Reshaping a minibinder for magnesium-dependent phosphatase-1

The target is magnesium-dependent phosphatase-1 from Tetranychidae, the spider mites: MKLTSLLRAAGKPRLAMIDLDFTLWPWGVDKFKMVPPYFKKDDGVYDSKGVKMEPFPEAEKALRLIKEHGIDLAAVSRSYYYHGGPVLLFYYGWSELFAHQEVFPARKTHHVTKLHEATGIPYSEMLLFDDEKRNIDDLSPLGVHCVEVNPNQGLTLNLVKKALESFGQLSGDQQQRAKIAG

The starting design is a minibinder of 74 residues: MKLSKEEAIEFAKEMVEEFKKIAPFYSSEELKYLKAIYQSMLKTYSDLVDEDDKEAQEALEKAAKTIEKIKKKQ

Predicted starting complex, target first:
């Protein structure tokens, strides 16, 4: 039992797991609305039909805000179009922001378990941003702090700020309850 | 949370098939990045499947070797 670890975790998560499709960009790579392969040009990223591929307008700033708080980023995706997300992260210059990229077609419990085992970070110190309720339903029982993303807006600065404030309140309550119980 | 033999073999097959389809369209630098990502994914499946499942482990290992050898030249 690590009461002191719980107390040290108060205030912010140690890992933020970020869904890709409909969280960072307004399409699904495995749905082929944007037709692969994708290409980077001087003025942006394009699909094979010449359609410009623009992420959600606040996505990059939101990712950088999380990093500025000293929180590691993990990309987590269930896509069976394995290269799609990673290549977009690379083209947008975001691949360096992510300490981890976990893209494979399984329930996200596998992604989270892998990250937990690889990093030693407790589930209660993990934050998830995801647009799909099924992923939230799978991970919340593990103790992951899940934030539902609006798939029409994606990851925003306001959503990140509220998530970090909410996490701090929940962690503080958990520490207070542990002191009273103990 | 172990993955089944069938899931691992199917994953190994899909990884190779996808990488072969996309390789002609990417530069050497882009392929180096994608190879690293694919190797990490294959390692994840190897860790999640029974280490004594020889067939599954050989399929994942063969996929990793195949992907490493794929070149932009088509």

The site is rich in aromatic rings. On the target, a loop carrying Tyr81 and Tyr82 leads into a helical stretch with His83, Pro86, Val87, Phe90 and Tyr91. Nearby, a strand containing Gln101 and Val103 runs on to Phe104 and Pro105, followed by a helix bearing His110 and Lys114. The binder meets this surface with its N-terminal tail, its first two helices and the loop between them.

All structures and binding effects here are computed, and only experiments could confirm them. Each candidate carries one swap and is compared with the parent, the best design up to that point.

What does Y33L do in the binder's second helix? Predicted affinity is far lower. In the parent, Tyr33 lies against the target's Pro86, Phe90 and Ser95 and hydrogen-bonds to Gln101 and the backbone of Pro86. Leucine has neither the broad ring nor the hydroxyl, which probably explains the loss, though the candidate has no reliable pose to inspect.

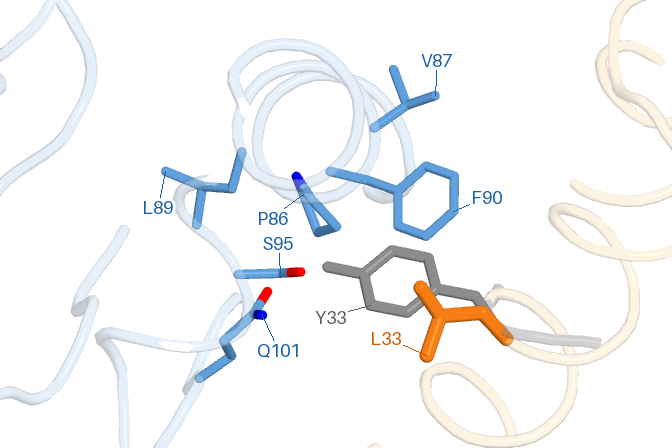
Y33L overlaid on the parent's pose near target Pro86, Phe90 and Gln101, with the old side chain gray, the new one orange and target residues blue. In every panel, a dashed line is a polar contact in that particular model; the description keeps to bonds found in a majority of the models.

How does E14F fare in the first helix? It is predicted to bind much more weakly. The binder's Glu14 touches the target's Tyr82 and forms a hydrogen bond with it. Pairing one ring with another might sound attractive, but no dependable binding arrangement emerges. A bulky, nonpolar group may simply not suit this spot.

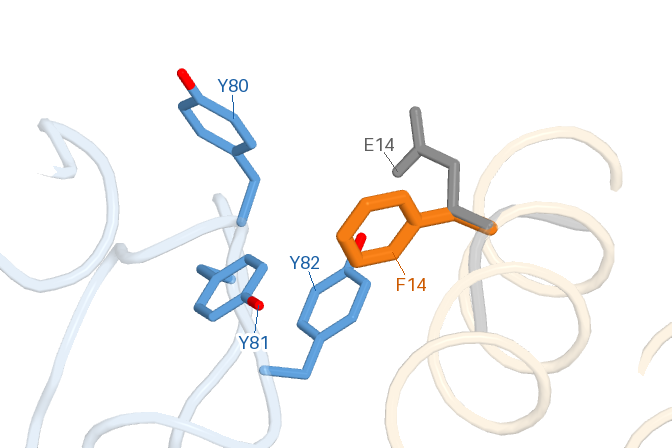
E14F overlaid on the parent's pose beside target Tyr80, Tyr81 and Tyr82.

What about Y26L, in the loop between the helices? Predicted affinity decreases. The binder's Tyr26 rests on the target's His83 and Val87. Leucine is still hydrophobic, but it is shorter and may not cover them as a flat ring does. The candidate's placement is too uncertain to check this.

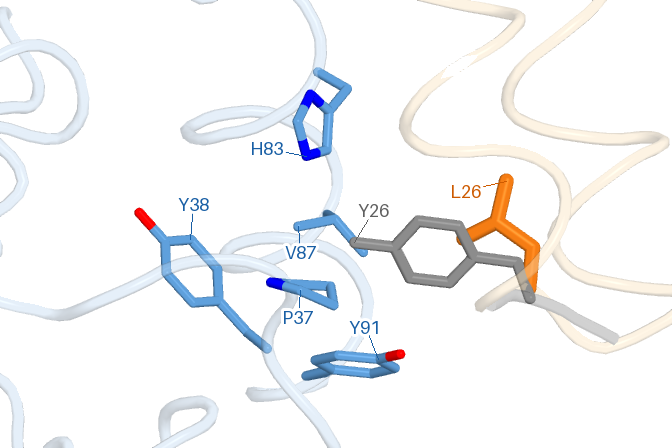
Y26L overlaid on the parent's pose near target His83, Val87 and Tyr91.

What happens with E18D in the first helix? The swap is predicted to be harmless, with no clear gain, so the parent stays. The binder's Glu18 touches the target's Tyr81, Tyr82 and His83 and hydrogen-bonds to the backbone of Tyr82 and His83. Aspartate keeps the charge but reaches only Tyr82. The contacts do not explain why this costs so little.

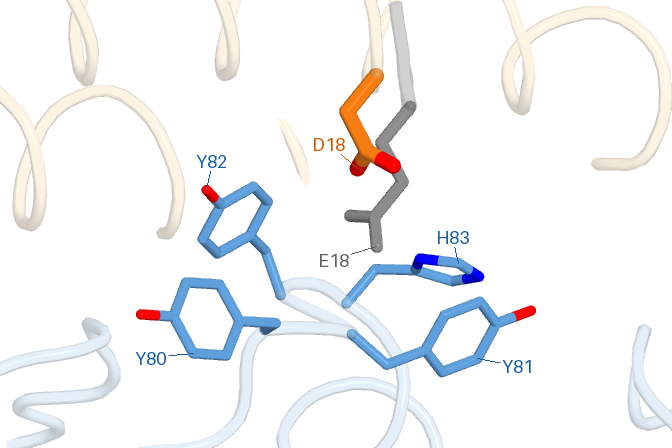
E18D beside target Tyr81, Tyr82 and His83.

And M15L, in the same helix? Predicted affinity is higher, and this candidate becomes the parent. Leu15 sits against the target's Tyr82 just as methionine did, while farther away the binder's Glu29 comes into contact with the target's Phe90. Leucine is less flexible than methionine and favors helices, so it may provide similar packing from a steadier position.

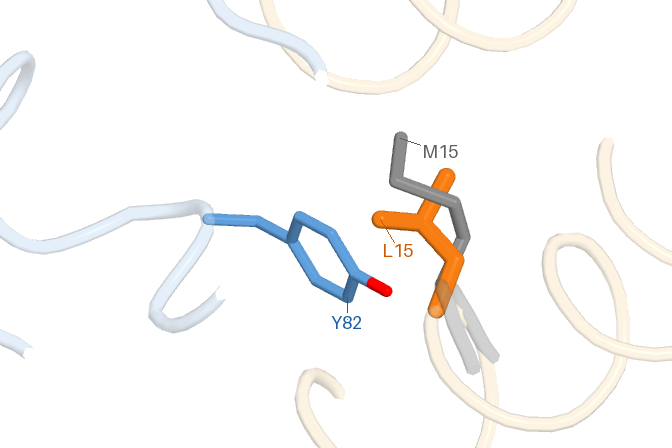
M15L next to target Tyr82.

What does E18A do to this parent? It is predicted to be very harmful. Here the binder's Glu18 touches the target's Tyr81 and Tyr82 and hydrogen-bonds to His83 and the backbone of Tyr82 and His83. Alanine touches only Tyr82. The binder's Tyr38 gains a hydrogen bond to the target's His83, but its Glu29 and Glu30 leave the target's Phe90, and its Ile37 leaves Gln101. Aspartate also gave up the local hydrogen bonds, on the earlier parent, so the difference may lie in keeping an acidic group here.

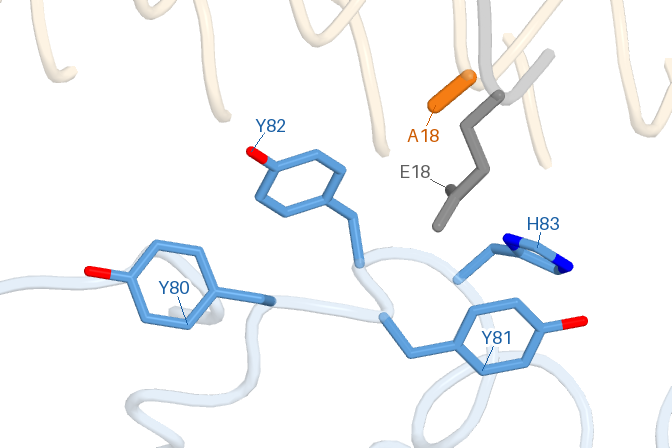
E18A beside target Tyr81, Tyr82 and His83.

How does the connecting loop take Y26A? Predicted affinity drops sharply. In this parent, the binder's Tyr26 hydrogen-bonds to the target's His83 and lies against His83, Val87 and Tyr91. The candidate cannot be placed with confidence, but a methyl group could hardly span that patch, and it offers no hydrogen bond.

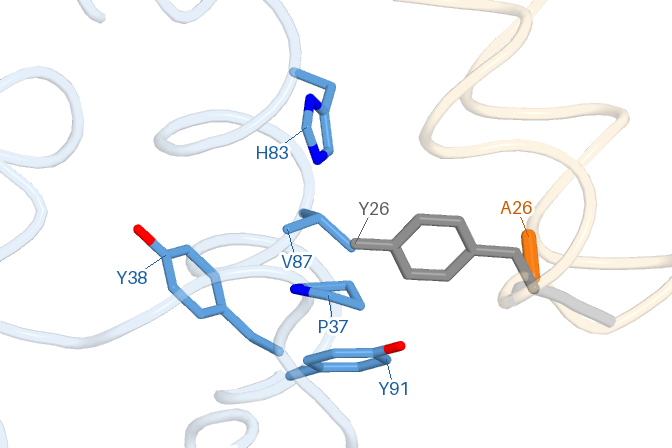
Y26A overlaid on the parent's pose near target His83, Val87 and Tyr91.

What comes of F25K, at the end of the first helix? The candidate is predicted to bind far more weakly. The binder's Phe25 lies on the target's Pro37, a favorable kind of pairing between an aromatic face and a proline ring. Flexible, charged lysine is probably a poor substitute, although its own position remains unresolved.

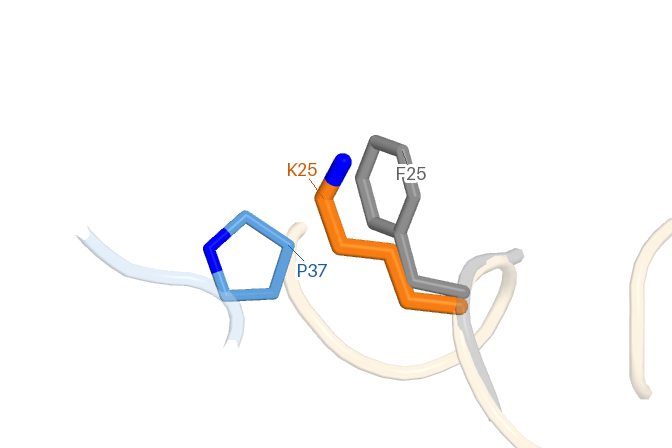
F25K overlaid on the parent's pose next to target Pro37.

What is the effect of Y33I? Predicted affinity is much lower, and no trustworthy pose emerges. Like leucine, isoleucine cannot reproduce the hydrogen bonds from the binder's Tyr33 to the target's Gln101 and Pro86 backbone, and it has no ring to lay against Phe90. Hydrophobicity alone appears insufficient here.

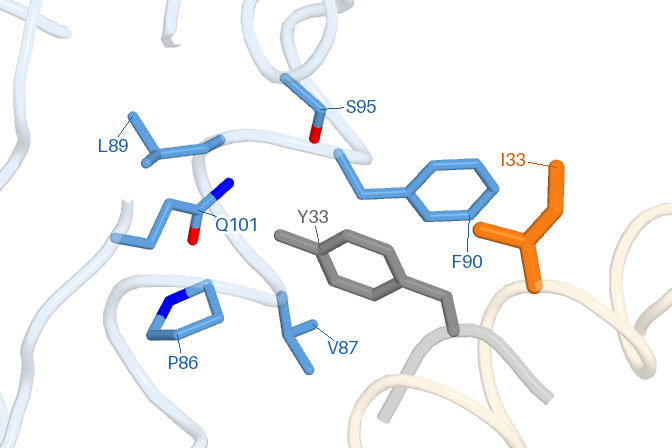
Y33I among target Pro86, Phe90, Ser95 and Gln101.

How does E14D turn out? Predicted affinity increases, and the swap joins M15L in the parent. Asp14 still touches the target's Tyr82 but no longer hydrogen-bonds to it. Elsewhere, the binder's Asp47 forms a salt bridge with the target's Lys114, and its Leu48 meets the target's Phe104. The shorter side chain may let the binder settle differently. This also suggests that phenylalanine's trouble here was its bulk or lack of charge, since the hydrogen bond is dispensable.

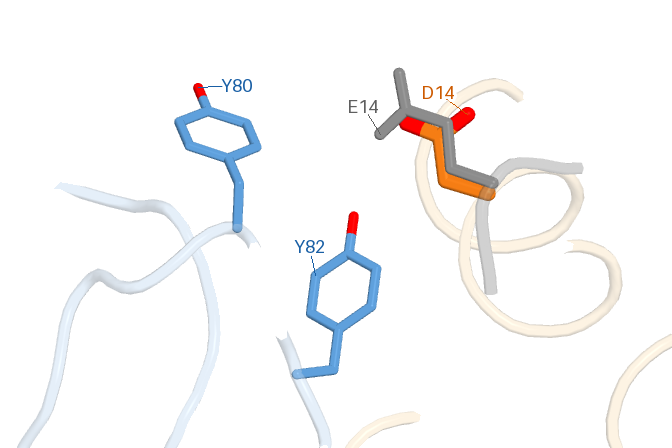
E14D beside target Tyr80 and Tyr82.

What about L34Y in the second helix? It is predicted to be strongly harmful. In the current parent, the binder's Leu34 touches the target's His83. Tyrosine is longer and more rigid, and may crowd the interface or the binder's own helices. Without a credible pose, that remains a guess.

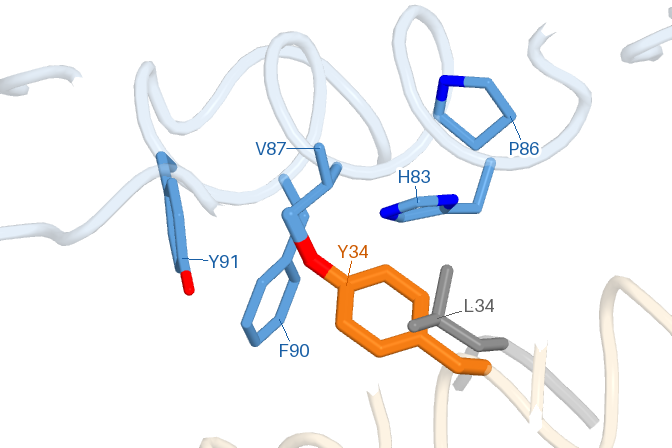
L34Y near target His83, Pro86, Val87 and Phe90.

How does E30D compare with the parent? Predicted affinity decreases steeply. The binder's Glu30 runs along the target's Phe90 and Tyr91 and hydrogen-bonds to Tyr91. Aspartate has the same charge but is one carbon shorter, so reach is the likely issue, though the model cannot settle on a placement. The same shortening can evidently have very different effects at different positions.

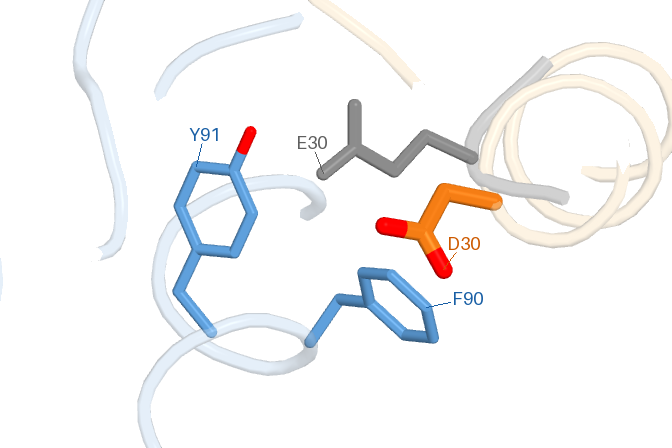
E30D beside target Phe90 and Tyr91.

What does Y33L do now that M15L and E14D are in place? Once more, the candidate is predicted to bind much more weakly, with no reliable pose. The parent's Tyr33 still lies on the target's Pro86, Phe90 and Ser95 and bonds to Gln101 and the Pro86 backbone. The changes in the first helix do not seem to lessen the need for it.

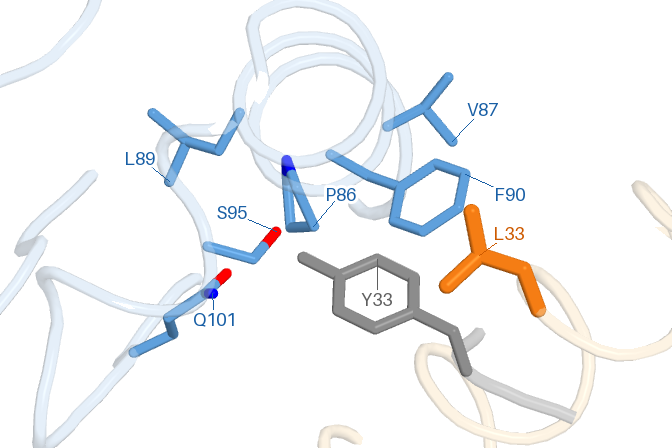
Y33L near target Pro86, Phe90, Ser95 and Gln101.

What happens with L3Q in the binder's N-terminal tail? Predicted affinity is far lower. Leu3 rests against the target's His110, whereas glutamine hydrogen-bonds to it instead. Across the interface, the binder's Glu29 loses the target's Phe90, and its Glu30 loses the bond to Tyr91. A polar link at the tail seems a poor trade for nonpolar packing.

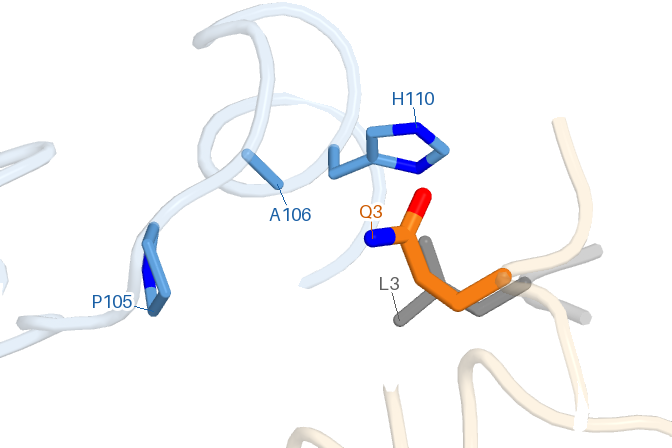
L3Q near target Pro105, Ala106 and His110.

And Y45F in the second helix? This candidate is predicted to bind much more tightly and becomes the parent. With or without the hydroxyl, the ring lies against the target's Phe104. The binder's Thr44 now also touches the target's Glu102, and its Leu48 reaches Thr113 and Lys114, while its Phe11 parts from Tyr82. The hydroxyl made no hydrogen bond to the target, so removing it may spare an unsatisfied polar group and let this end of the helix sit closer.

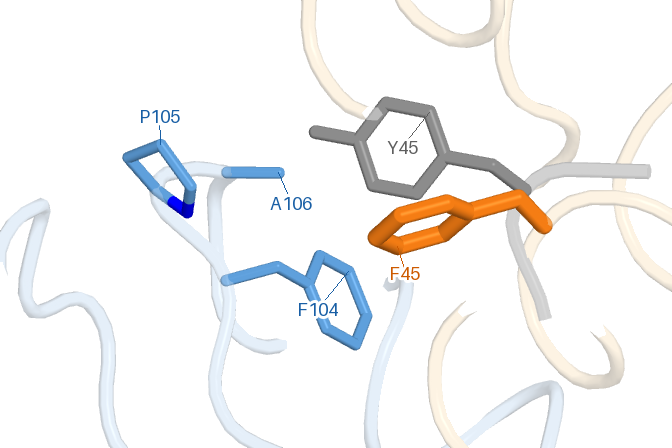
Y45F beside target Phe104, Pro105 and Ala106.

How does the tail respond to L3E? Predicted affinity falls a long way. Like glutamine, glutamate replaces leucine's packing on the target's His110 with a hydrogen bond. The binder's Phe11 regains the target's Tyr82, but its Glu29 loses Phe90, and its Thr44 loses both the Glu102 contact and a hydrogen bond to Lys114. Neutral and charged replacements both fare badly, which points to the missing hydrophobic side chain.

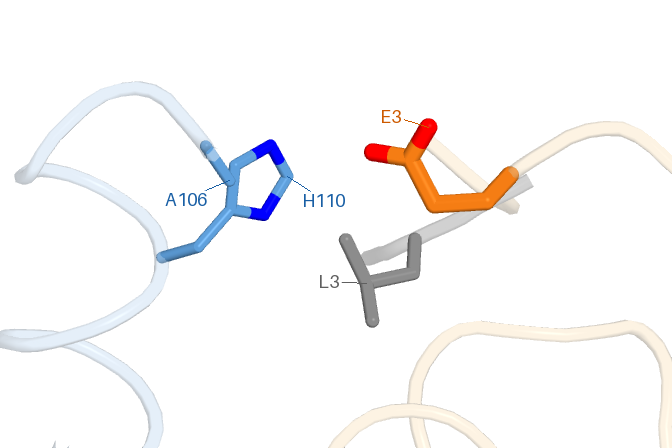
L3E near target Ala106 and His110.

What does Y26K do in the connecting loop? It is predicted to be very harmful. The parent's Tyr26 hydrogen-bonds to the target's His83 and covers His83 and Val87. Lysine is long and can donate hydrogen bonds, yet it yields no convincing pose. Together with leucine and alanine, it suggests that this position needs the ring, perhaps with its hydroxyl.

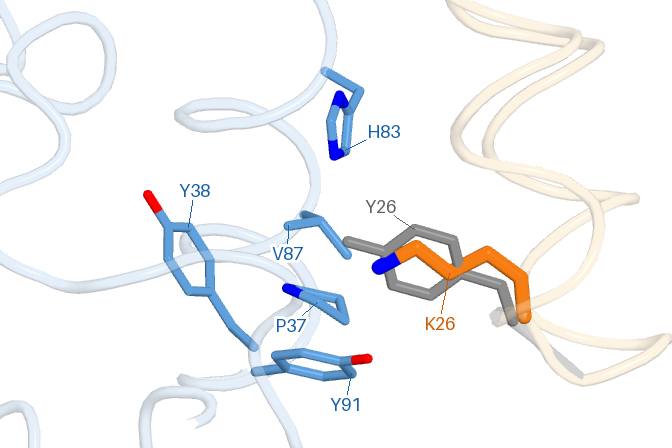
Y26K overlaid on the parent's pose near target His83, Val87 and Tyr91.

The best design overall carries E14D/M15L/Y45F. Its predicted affinity is much higher than that of the starting design, and its interface is modelled with confidence.

Its sequence is: MKLSKEEAIEFAKDLVEEFKKIAPFYSSEELKYLKAIYQSMLKTFSDLVDEDDKEAQEALEKAAKTIEKIKKKQ

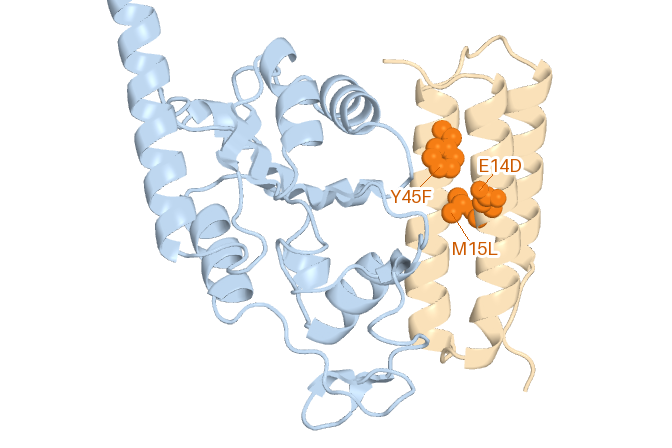
The final complex, with the target pale blue, the binder pale orange and the E14D/M15L/Y45F side chains as orange spheres.

So what does this target want from a binder? The predictions favor aromatic side chains at several anchors: the binder's Tyr33 against the target's Pro86, Phe90 and Gln101, Tyr26 against His83 and Val87, and Phe25 on Pro37. At binder position 45, facing the target's Phe104, they prefer phenylalanine to tyrosine. They favor leucine at binder position 3 beside the target's His110, at 15 beside Tyr82, and at 34.

The binder's acidic positions each have their own preference. Position 30 favors glutamate, long enough to reach the target's Tyr91. Position 14 favors the shorter aspartate, and position 18 appears to accept either acid, but not alanine. The binder's Thr44, Asp47 and Leu48 complete the modelled interface around the target's Lys114, although none was swapped directly.

The predictions argue against replacing the aromatic anchors with aliphatic or charged side chains, putting large rings at binder positions 14 or 34, and trading the tail's hydrophobic contact for a hydrogen bond. Here they reward conservative swaps that keep the anchors intact and bring neighboring parts of the binder into contact with the target.